# A minibinder against the antitoxin HicB

A tryptophan sits on a beta strand of our target, its broad ring available to anything that settles beside it. The target is the antitoxin HicB from Actinomyces, and our binder is a helical miniprotein of 63 residues.

Here is the target: MSTYTVTVTREADAWLAQCDQEPTAHTWAPTLVALRHAIIDAIILAADLPDDAVVDMRLTAGDDLGDDVVRAIELGNRRADLHAAQVALREDTLASVRDLLDAGYSVRDVAGAVGLSPGRVTQIA

And here is the starting binder: MRKKTRRERREERKILLRLSFEFYEATGSYNPSLRRFLDNIIKSGGFEEAVFFLRVLIALARR

Modelled complex:
């Protein structure tokens, strides 16, 4: 679950964003790429986070956006979720490999269990 | 004029962010032309001028 959710709307020639948890984090940009950067900066200021904070935020589509834009925002959220899951899975795999080797299982049994090559298991150890 | 510190610039940005939100709240809509005007004032080093202008606009919008 993202700490911040950002509602995206469209007015005239601009994209607007407002953070649900920090309503003063409200900004605009001419493109959605620029908007992502601008709203992250606004959240850092509004929530008084360090300048280099990694902001855990998710875009949500406002009610008036076209269906294709809504679907694209949801696709971007799905891609971010998959990436986070891949990172978490990699860390879990490293820990499991090390734990099983420490418990005395063979490299080939560990490799077979986690779905890696025996060579990759040896690299992790 | 003495160059502002990073902390001073950050505080000015926070003040402008709050005032911009107050203006949006008071008017009920985003005004891109006004935002471009204020951005130009800020780029020219006119923080105090931008704050004064925003406060006047907020007061007028609330009448």
């Amino acid at each position: 679950m993202s700490t911040y959710t950002v509602t995206v709307t469209r007015e005239a020639d601009a994209w607007l964003a407002q953070c649900d948890q920090e309503p003063t984090a409200h900004t605009w940009a001419p493109t959605l790429v620029a908007l992502r950067h601008a709203i992250i900066d606004a959240i850092i200021l509004a929530a008084d986070l360090p300048d280099d904070a990694v902001v855990d935020m998710r875009l949500t589509a406002g009610d008036d956006l076209g269906d294709d834009v809504v679907r694209a925002i949801e696709l971007g959220n799905r891609r971010a979720d998959l990436h986070a899951a891949q990172v978490a899975l990699r860390e879990d795999t490293l820990a499991s490999v090390r734990d099983l080797l420490d418990a005395g299982y063979s490299v080939r049994d560990v490799a077979g269990a986690v779905g890696l090559s025996p060579g990759r298991v040896t690299q992790i150890a | 004029m003495r160059k502002k510190t990073r902390r001073e610039r950050r505080e000015e940005r926070k003040i402008l962010l709050r005032l911009s939100f107050e203006f949006y709240e008071a008017t009920g809509s985003y005004n891109p032309s006004l935002r471009r005007f204020l951005d130009n004032i800020i780029k020219s080093g006119g923080f105090e001028e931008a704050v004064f202008f925003l406060r006047v606009l907020i007061a007028l919008a609330r009448r």

All the structures and binding effects we discuss are computed predictions, not measurements.

That tryptophan is the target's W28. Together with E11, L16 and H26, it forms a strand surface that meets the binder's loop and second helix. The binder's first helix runs from the target's H26, past its helical A42 and L45, to an acidic loop carrying D48 and D51. Each candidate is made from the working design, the best so far, and compared with it.

## The tryptophan and the acidic loop

We begin with R35E, in the binder's second helix. Once it is in place, the binder is predicted to bind about as before, and we keep the starting design. Arginine rests against the target's W28, and so does glutamate. Reversing the charge matters little, which suggests that the contact uses the carbon stem both side chains share.

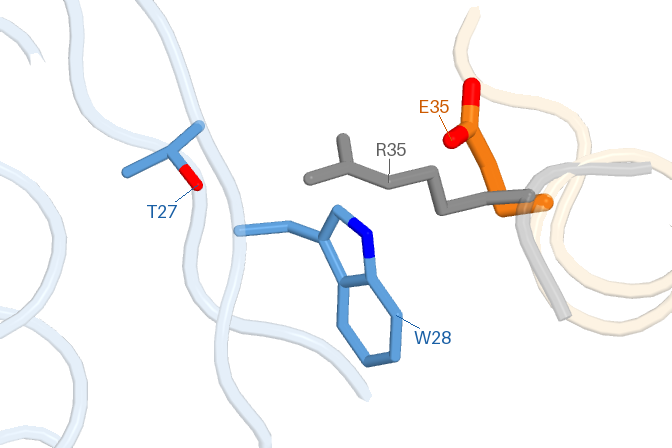
R35E beside target T27 and W28, with the old side chain gray, the new one orange and target residues blue. Throughout, dashed lines are the polar contacts of just the one model drawn; the discussion ignores those that don't recur across predictions.

Now take K14E, in the first helix. Its predicted effect is to reduce engagement with the target. Lysine lies against the target's L45 and forms a salt bridge with D48, whereas the glutamate variant cannot be placed reliably. Repulsion between neighbouring negative charges is a likely cause, and K14 stays.

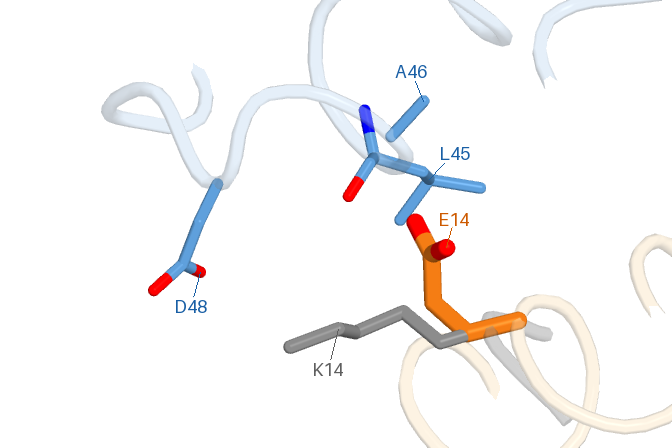
K14E laid onto the earlier design's pose, with target L45, A46 and D48.

## The strand surface around H26

For Y30F, in the binder's loop, the prediction is greatly improved binding, and this becomes the working design. Phenylalanine keeps tyrosine's contacts with the target's L16, H26 and W28, keeps the backbone hydrogen bond to E11, and also reaches T27. The binder's S29 and the backbone of N31 now hydrogen-bond to E11 too, while P32 leans against it. Removing the hydroxyl may let the ring, and the loop with it, settle more snugly.

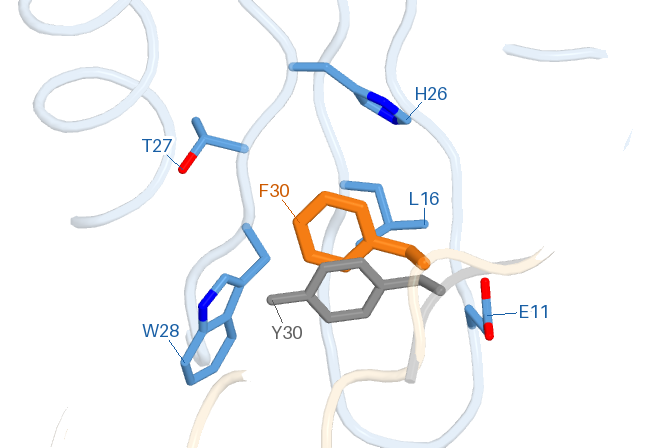
Y30F among target E11, L16, H26, T27 and W28.

With Y24H in the first helix, the binder is expected to hold the target more loosely, so we keep tyrosine. Histidine still touches the target's H26, but the binder's F30 loses H26 and T27, and S29 loses its hydrogen bond to E11. The larger ring at position 24 may help seat the adjoining loop.

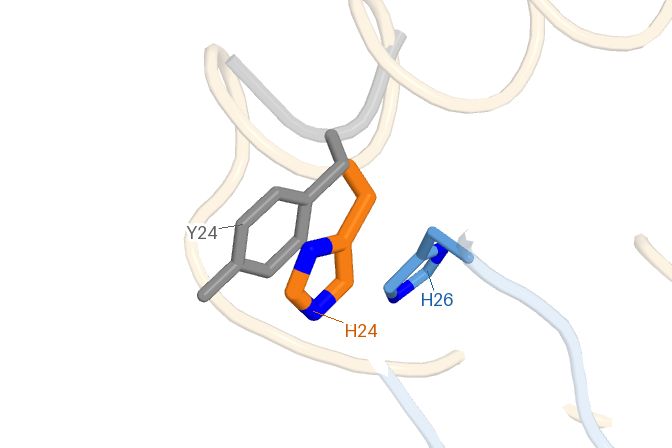
Y24H next to target H26.

## Along both binder helices

The computed effect of R10K+F30T is a large drop in engagement, and neither change is kept. In the first helix, R10 lies on the target's L45, forms salt bridges with D48 and D51, and hydrogen-bonds to the backbone of L49. The variant has no dependable placement. Lysine offers fewer hydrogen-bonding options, and threonine is much smaller than the F30 ring, so either could be responsible.

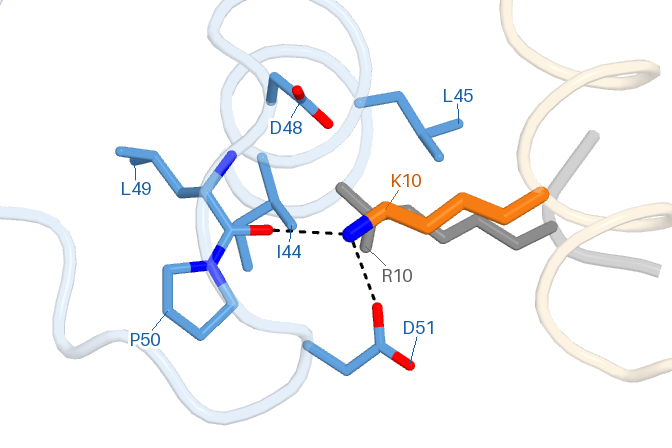
R10K with target I44, L45 and the loop from D48 to D51.

For F21S+R36W, predicted binding is much weaker, and we discard the pair. The first helix's F21 covers the target's P23 and T24, while serine reaches only T24. The second helix's R36 pairs with the target's D13 and touches W28, while tryptophan finds no lasting partner. The binder's N31 and P32 also let go of E11. We cannot divide the blame between the changes.

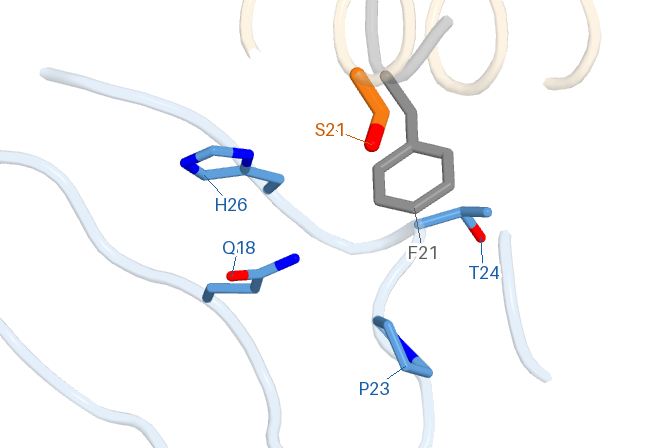
F21S near target Q18, P23, T24 and H26.

Once we make R35F, the modelled grip loosens, so arginine stays. Phenylalanine only grazes the target's W28, and the binder's F30 and N31 lose their backbone hydrogen bonds to E11. You might hope for two aromatic rings to stack, but this position seems to suit a flexible chain such as arginine or glutamate.

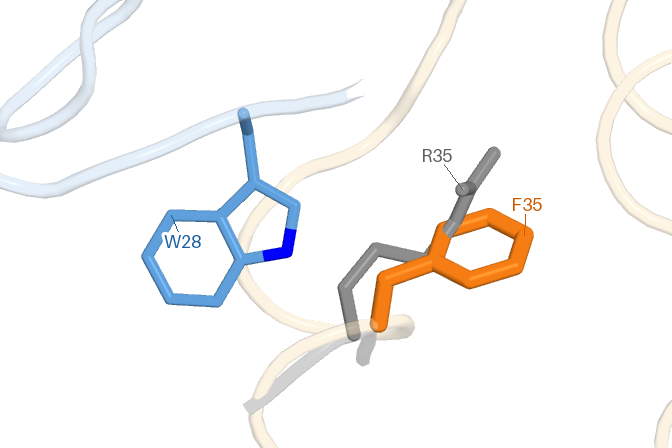
R35F beside target W28.

R10K+K14L sharply reduces predicted engagement and is set aside. Both original residues touch the target's L45 and form salt bridges with D48; after the changes, the binder's position is uncertain. Leucine cannot form a salt bridge, and lysine may not reproduce arginine's network, though this candidate separates neither effect.

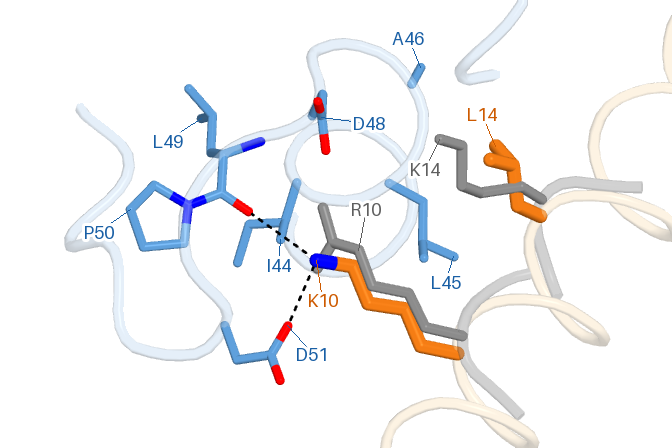
R10K+K14L with target residues including L45, D48, L49 and D51.

For R36F, the computed verdict is weaker binding, and we pass on it. Arginine's contacts with the target's D13 and W28 disappear, with nothing stable in their place. The binder's F21 gains the target's H26, but S29, N31 and P32 all lose E11. As with tryptophan here, a bulky ring appears to find no seat.

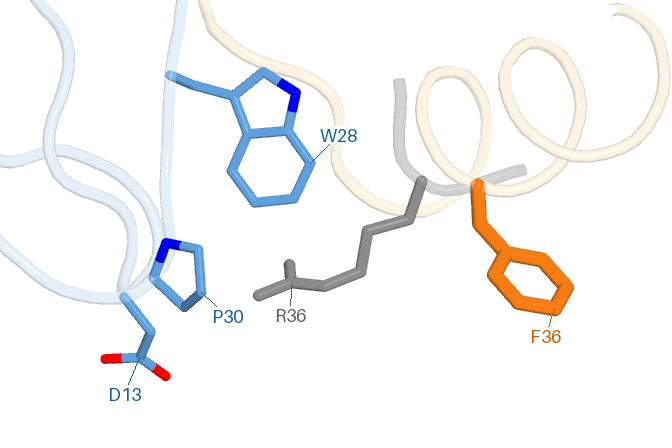
R36F near target D13, W28 and P30.

## The first helix and the adjoining loop

With R10V+Y24M, the binder is predicted to bind far more loosely, and the working design stands. R10 had held the target's acidic loop and Y24 its H26, but the new contacts cannot be read with confidence. Valine lacks arginine's charge and reach, and methionine lacks tyrosine's ring; either loss could matter.

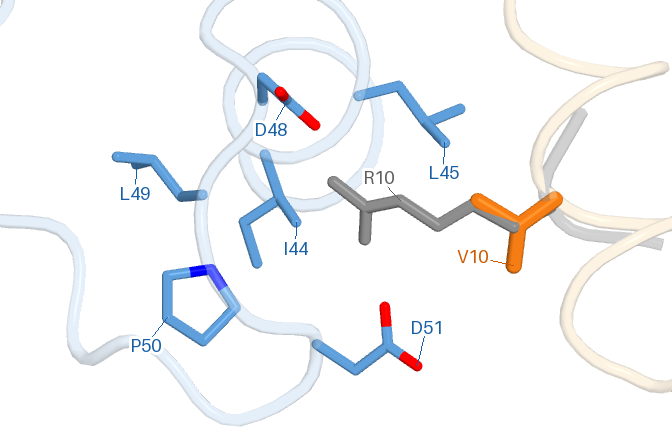
R10V with target I44, L45 and residues D48 through D51.

The modelled effect of F21Y+Y24S is much poorer engagement, so both are dropped. Tyrosine at 21 keeps the target's P23 and T24 and adds H26, which serine at 24 now scarcely reaches. The binder's S29, F30 and N31 all lose their hydrogen bonds to E11. That echoes Y24H, although F21Y may contribute as well.

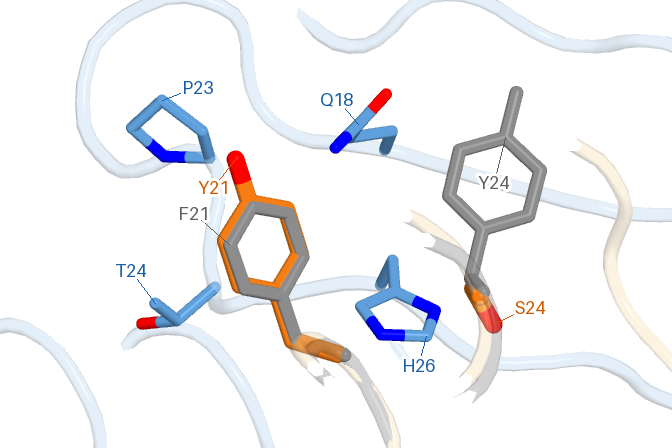
F21Y+Y24S beside target Q18, P23, T24 and H26.

For R13Y, the prediction is greatly weakened binding, and we keep R13. This first-helix arginine lies against the target's L45 without a salt bridge, yet the tyrosine variant yields no trustworthy arrangement. That modest contact does not explain so large a loss.

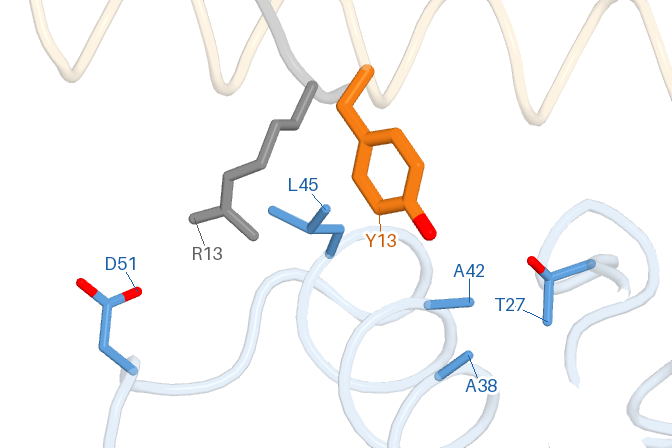
R13Y with target T27, A38, A42, L45 and D51.

Once R10M+R36K is introduced, the expected hold is far looser, and we leave it behind. Lysine at 36 preserves the contacts with the target's D13 and W28. Methionine at 10 loses the salt bridges and the backbone hydrogen bond, merely brushing L45 and D51. The binder's R13 gains a salt bridge to the target's D41, while N31 loses its bond to E11. The contacts point toward position 10, but do not prove it responsible.

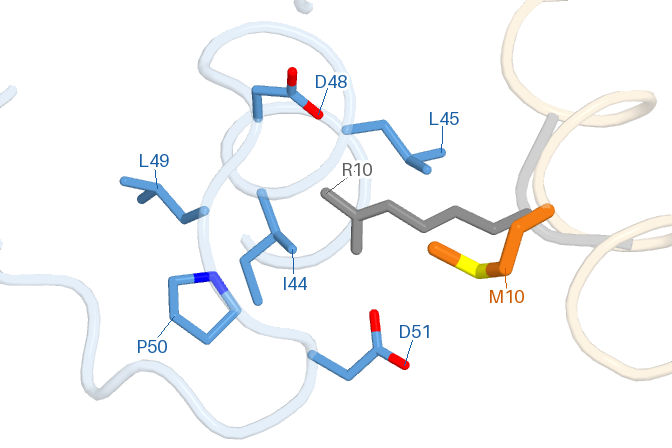
R10M near target residues including L45, D48 and D51.

R10L+K14P cuts computed engagement severely and is not kept. Neither replacement can form the original salt bridges to the target's acidic loop, and no reliable complex emerges. Proline also lacks the backbone hydrogen a helix needs, so it may distort the first helix itself.

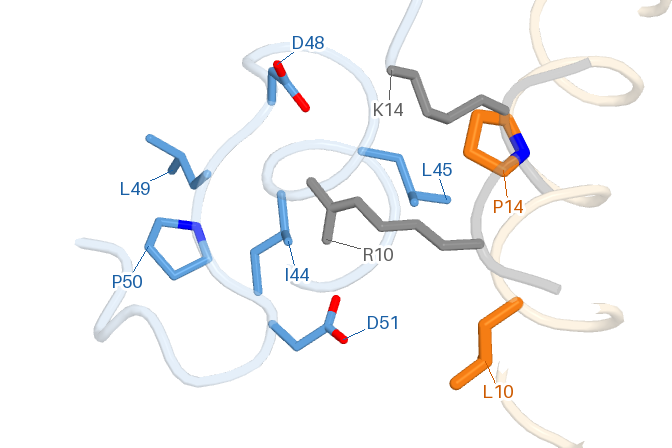
R10L+K14P laid onto the earlier design's pose, with target I44, L45 and D48 through D51.

For L17N, in the first helix, modelled binding is much weaker, so leucine stays. It nestles against the target's T24 and A42, whereas the asparagine variant has no clear docking position. Asparagine is similar in size but polar, and burying its amide without hydrogen-bond partners would probably be costly.

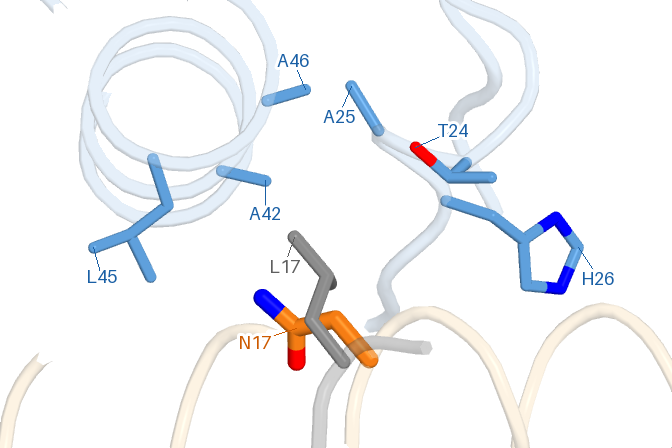
L17N among target T24, A25, H26, A42, L45 and A46.

With F30Y+N31D in the loop, the binder is predicted to hold on far more loosely, and we retain neither. F30 had covered the strand surface, and both backbones had bonded to the target's E11; now the placement is unresolved. Restoring tyrosine undoes our earlier gain. Aspartate might also repel E11, but we never see that change alone.

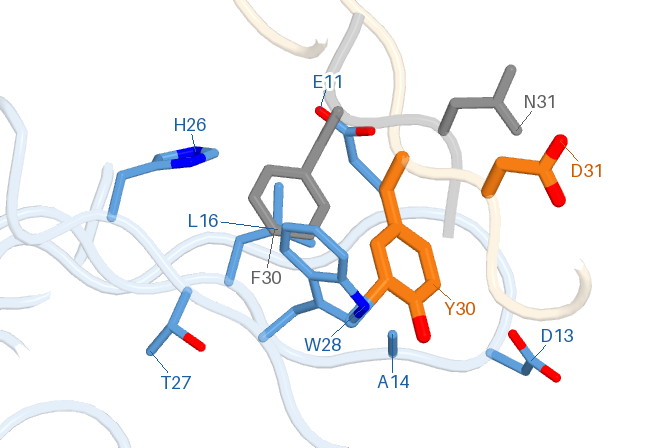
F30Y+N31D with target residues including E11, L16, H26 and W28.

The predicted effect of R13I is a steep fall in engagement, so arginine remains. It had rested on the target's L45, and although isoleucine looks a natural partner for leucine, the variant cannot be positioned with confidence. Tyrosine fared similarly, so arginine's charge or flexibility may matter in a way the contacts do not show.

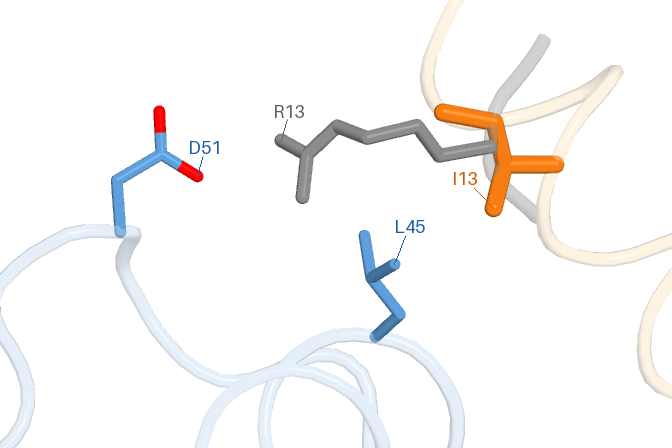
R13I near target L45 and D51.

## The two ends of the interface

For P32L+R36Q, both in the second helix, computed binding is greatly improved, and the pair joins the working design. Proline touched the target's E11 and A14; leucine touches A14 and W28. Glutamine stays against W28 but gives up the salt bridge to D13. The binder's L17 gains the target's A46, while S29, F30 and N31 lose their hydrogen bonds to E11. Better nonpolar packing may outweigh those polar losses, though neither change can take the credit alone.

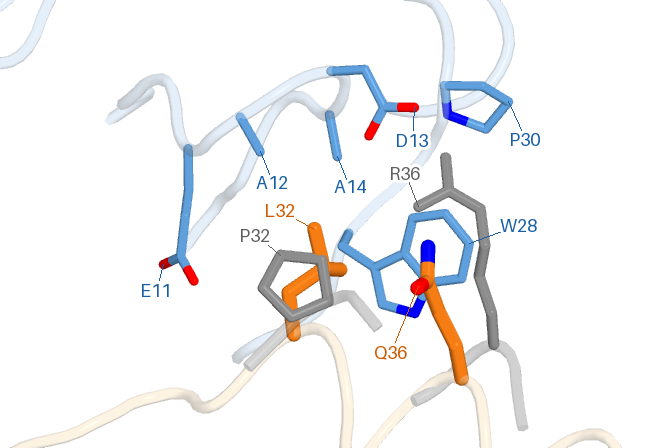
P32L+R36Q with target E11, A12, D13, A14, W28 and P30.

Once R10K+Y24H is added, the binder is expected to bind more loosely, so we keep neither change. Lysine retains the target's L45 and D51 but loses D48 and the backbone of L49. Histidine, like tyrosine, contacts H26. The binder's R35 gains hydrogen bonds to the target's T27 and H26 backbone, while L17 loses A46. Y24H was unfavorable alone, and the thinner network at position 10 may add to the cost.

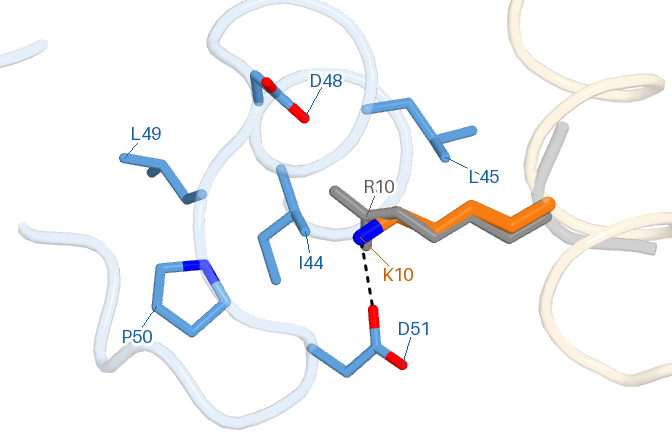
R10K beside target I44, L45 and the loop spanning D48 to D51.

## The whole interface

The best design overall carries Y30F+P32L+R36Q. Its interface is modelled with confidence, and it is predicted to bind far better than the start.

Here is its sequence: MRKKTRRERREERKILLRLSFEFYEATGSFNLSLRQFLDNIIKSGGFEEAVFFLRVLIALARR

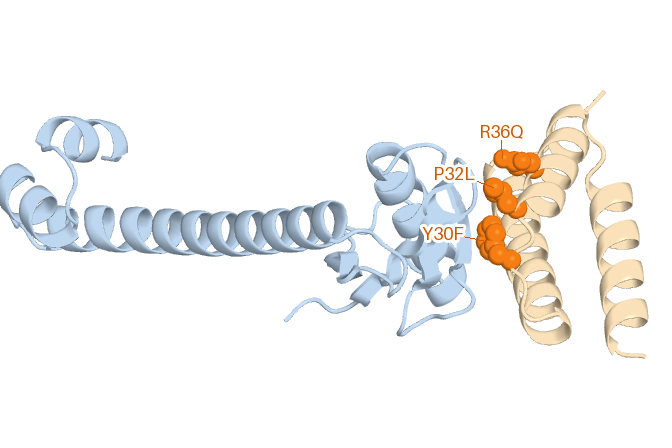
The final complex, with the target pale blue, the binder pale orange and the side chains of Y30F+P32L+R36Q as orange spheres.

So what does this target want? At its acidic loop and L45, the predictions favor long, positive binder side chains: arginine at 10 and 13, and lysine at 14. The binder's R6 also pairs with the target's D51 in the final model. Further along the first helix, they favor leucine at 17 and tyrosine at 24, and support keeping phenylalanine at 21, although that position was only changed in pairs.

On the strand surface around the target's W28, they favor phenylalanine at binder position 30, and leucine at 32 together with glutamine at 36. Hydrogen bonds to the target's E11 and the salt bridge to D13 appear dispensable with that packing in place.

They argue against a negative charge at binder position 14, a polar residue at 17, smaller side chains at 24, tyrosine at 30, and aromatic rings at 35 or 36. The favored binder brings positive charge to the acidic loop and close, largely nonpolar packing to the tryptophan.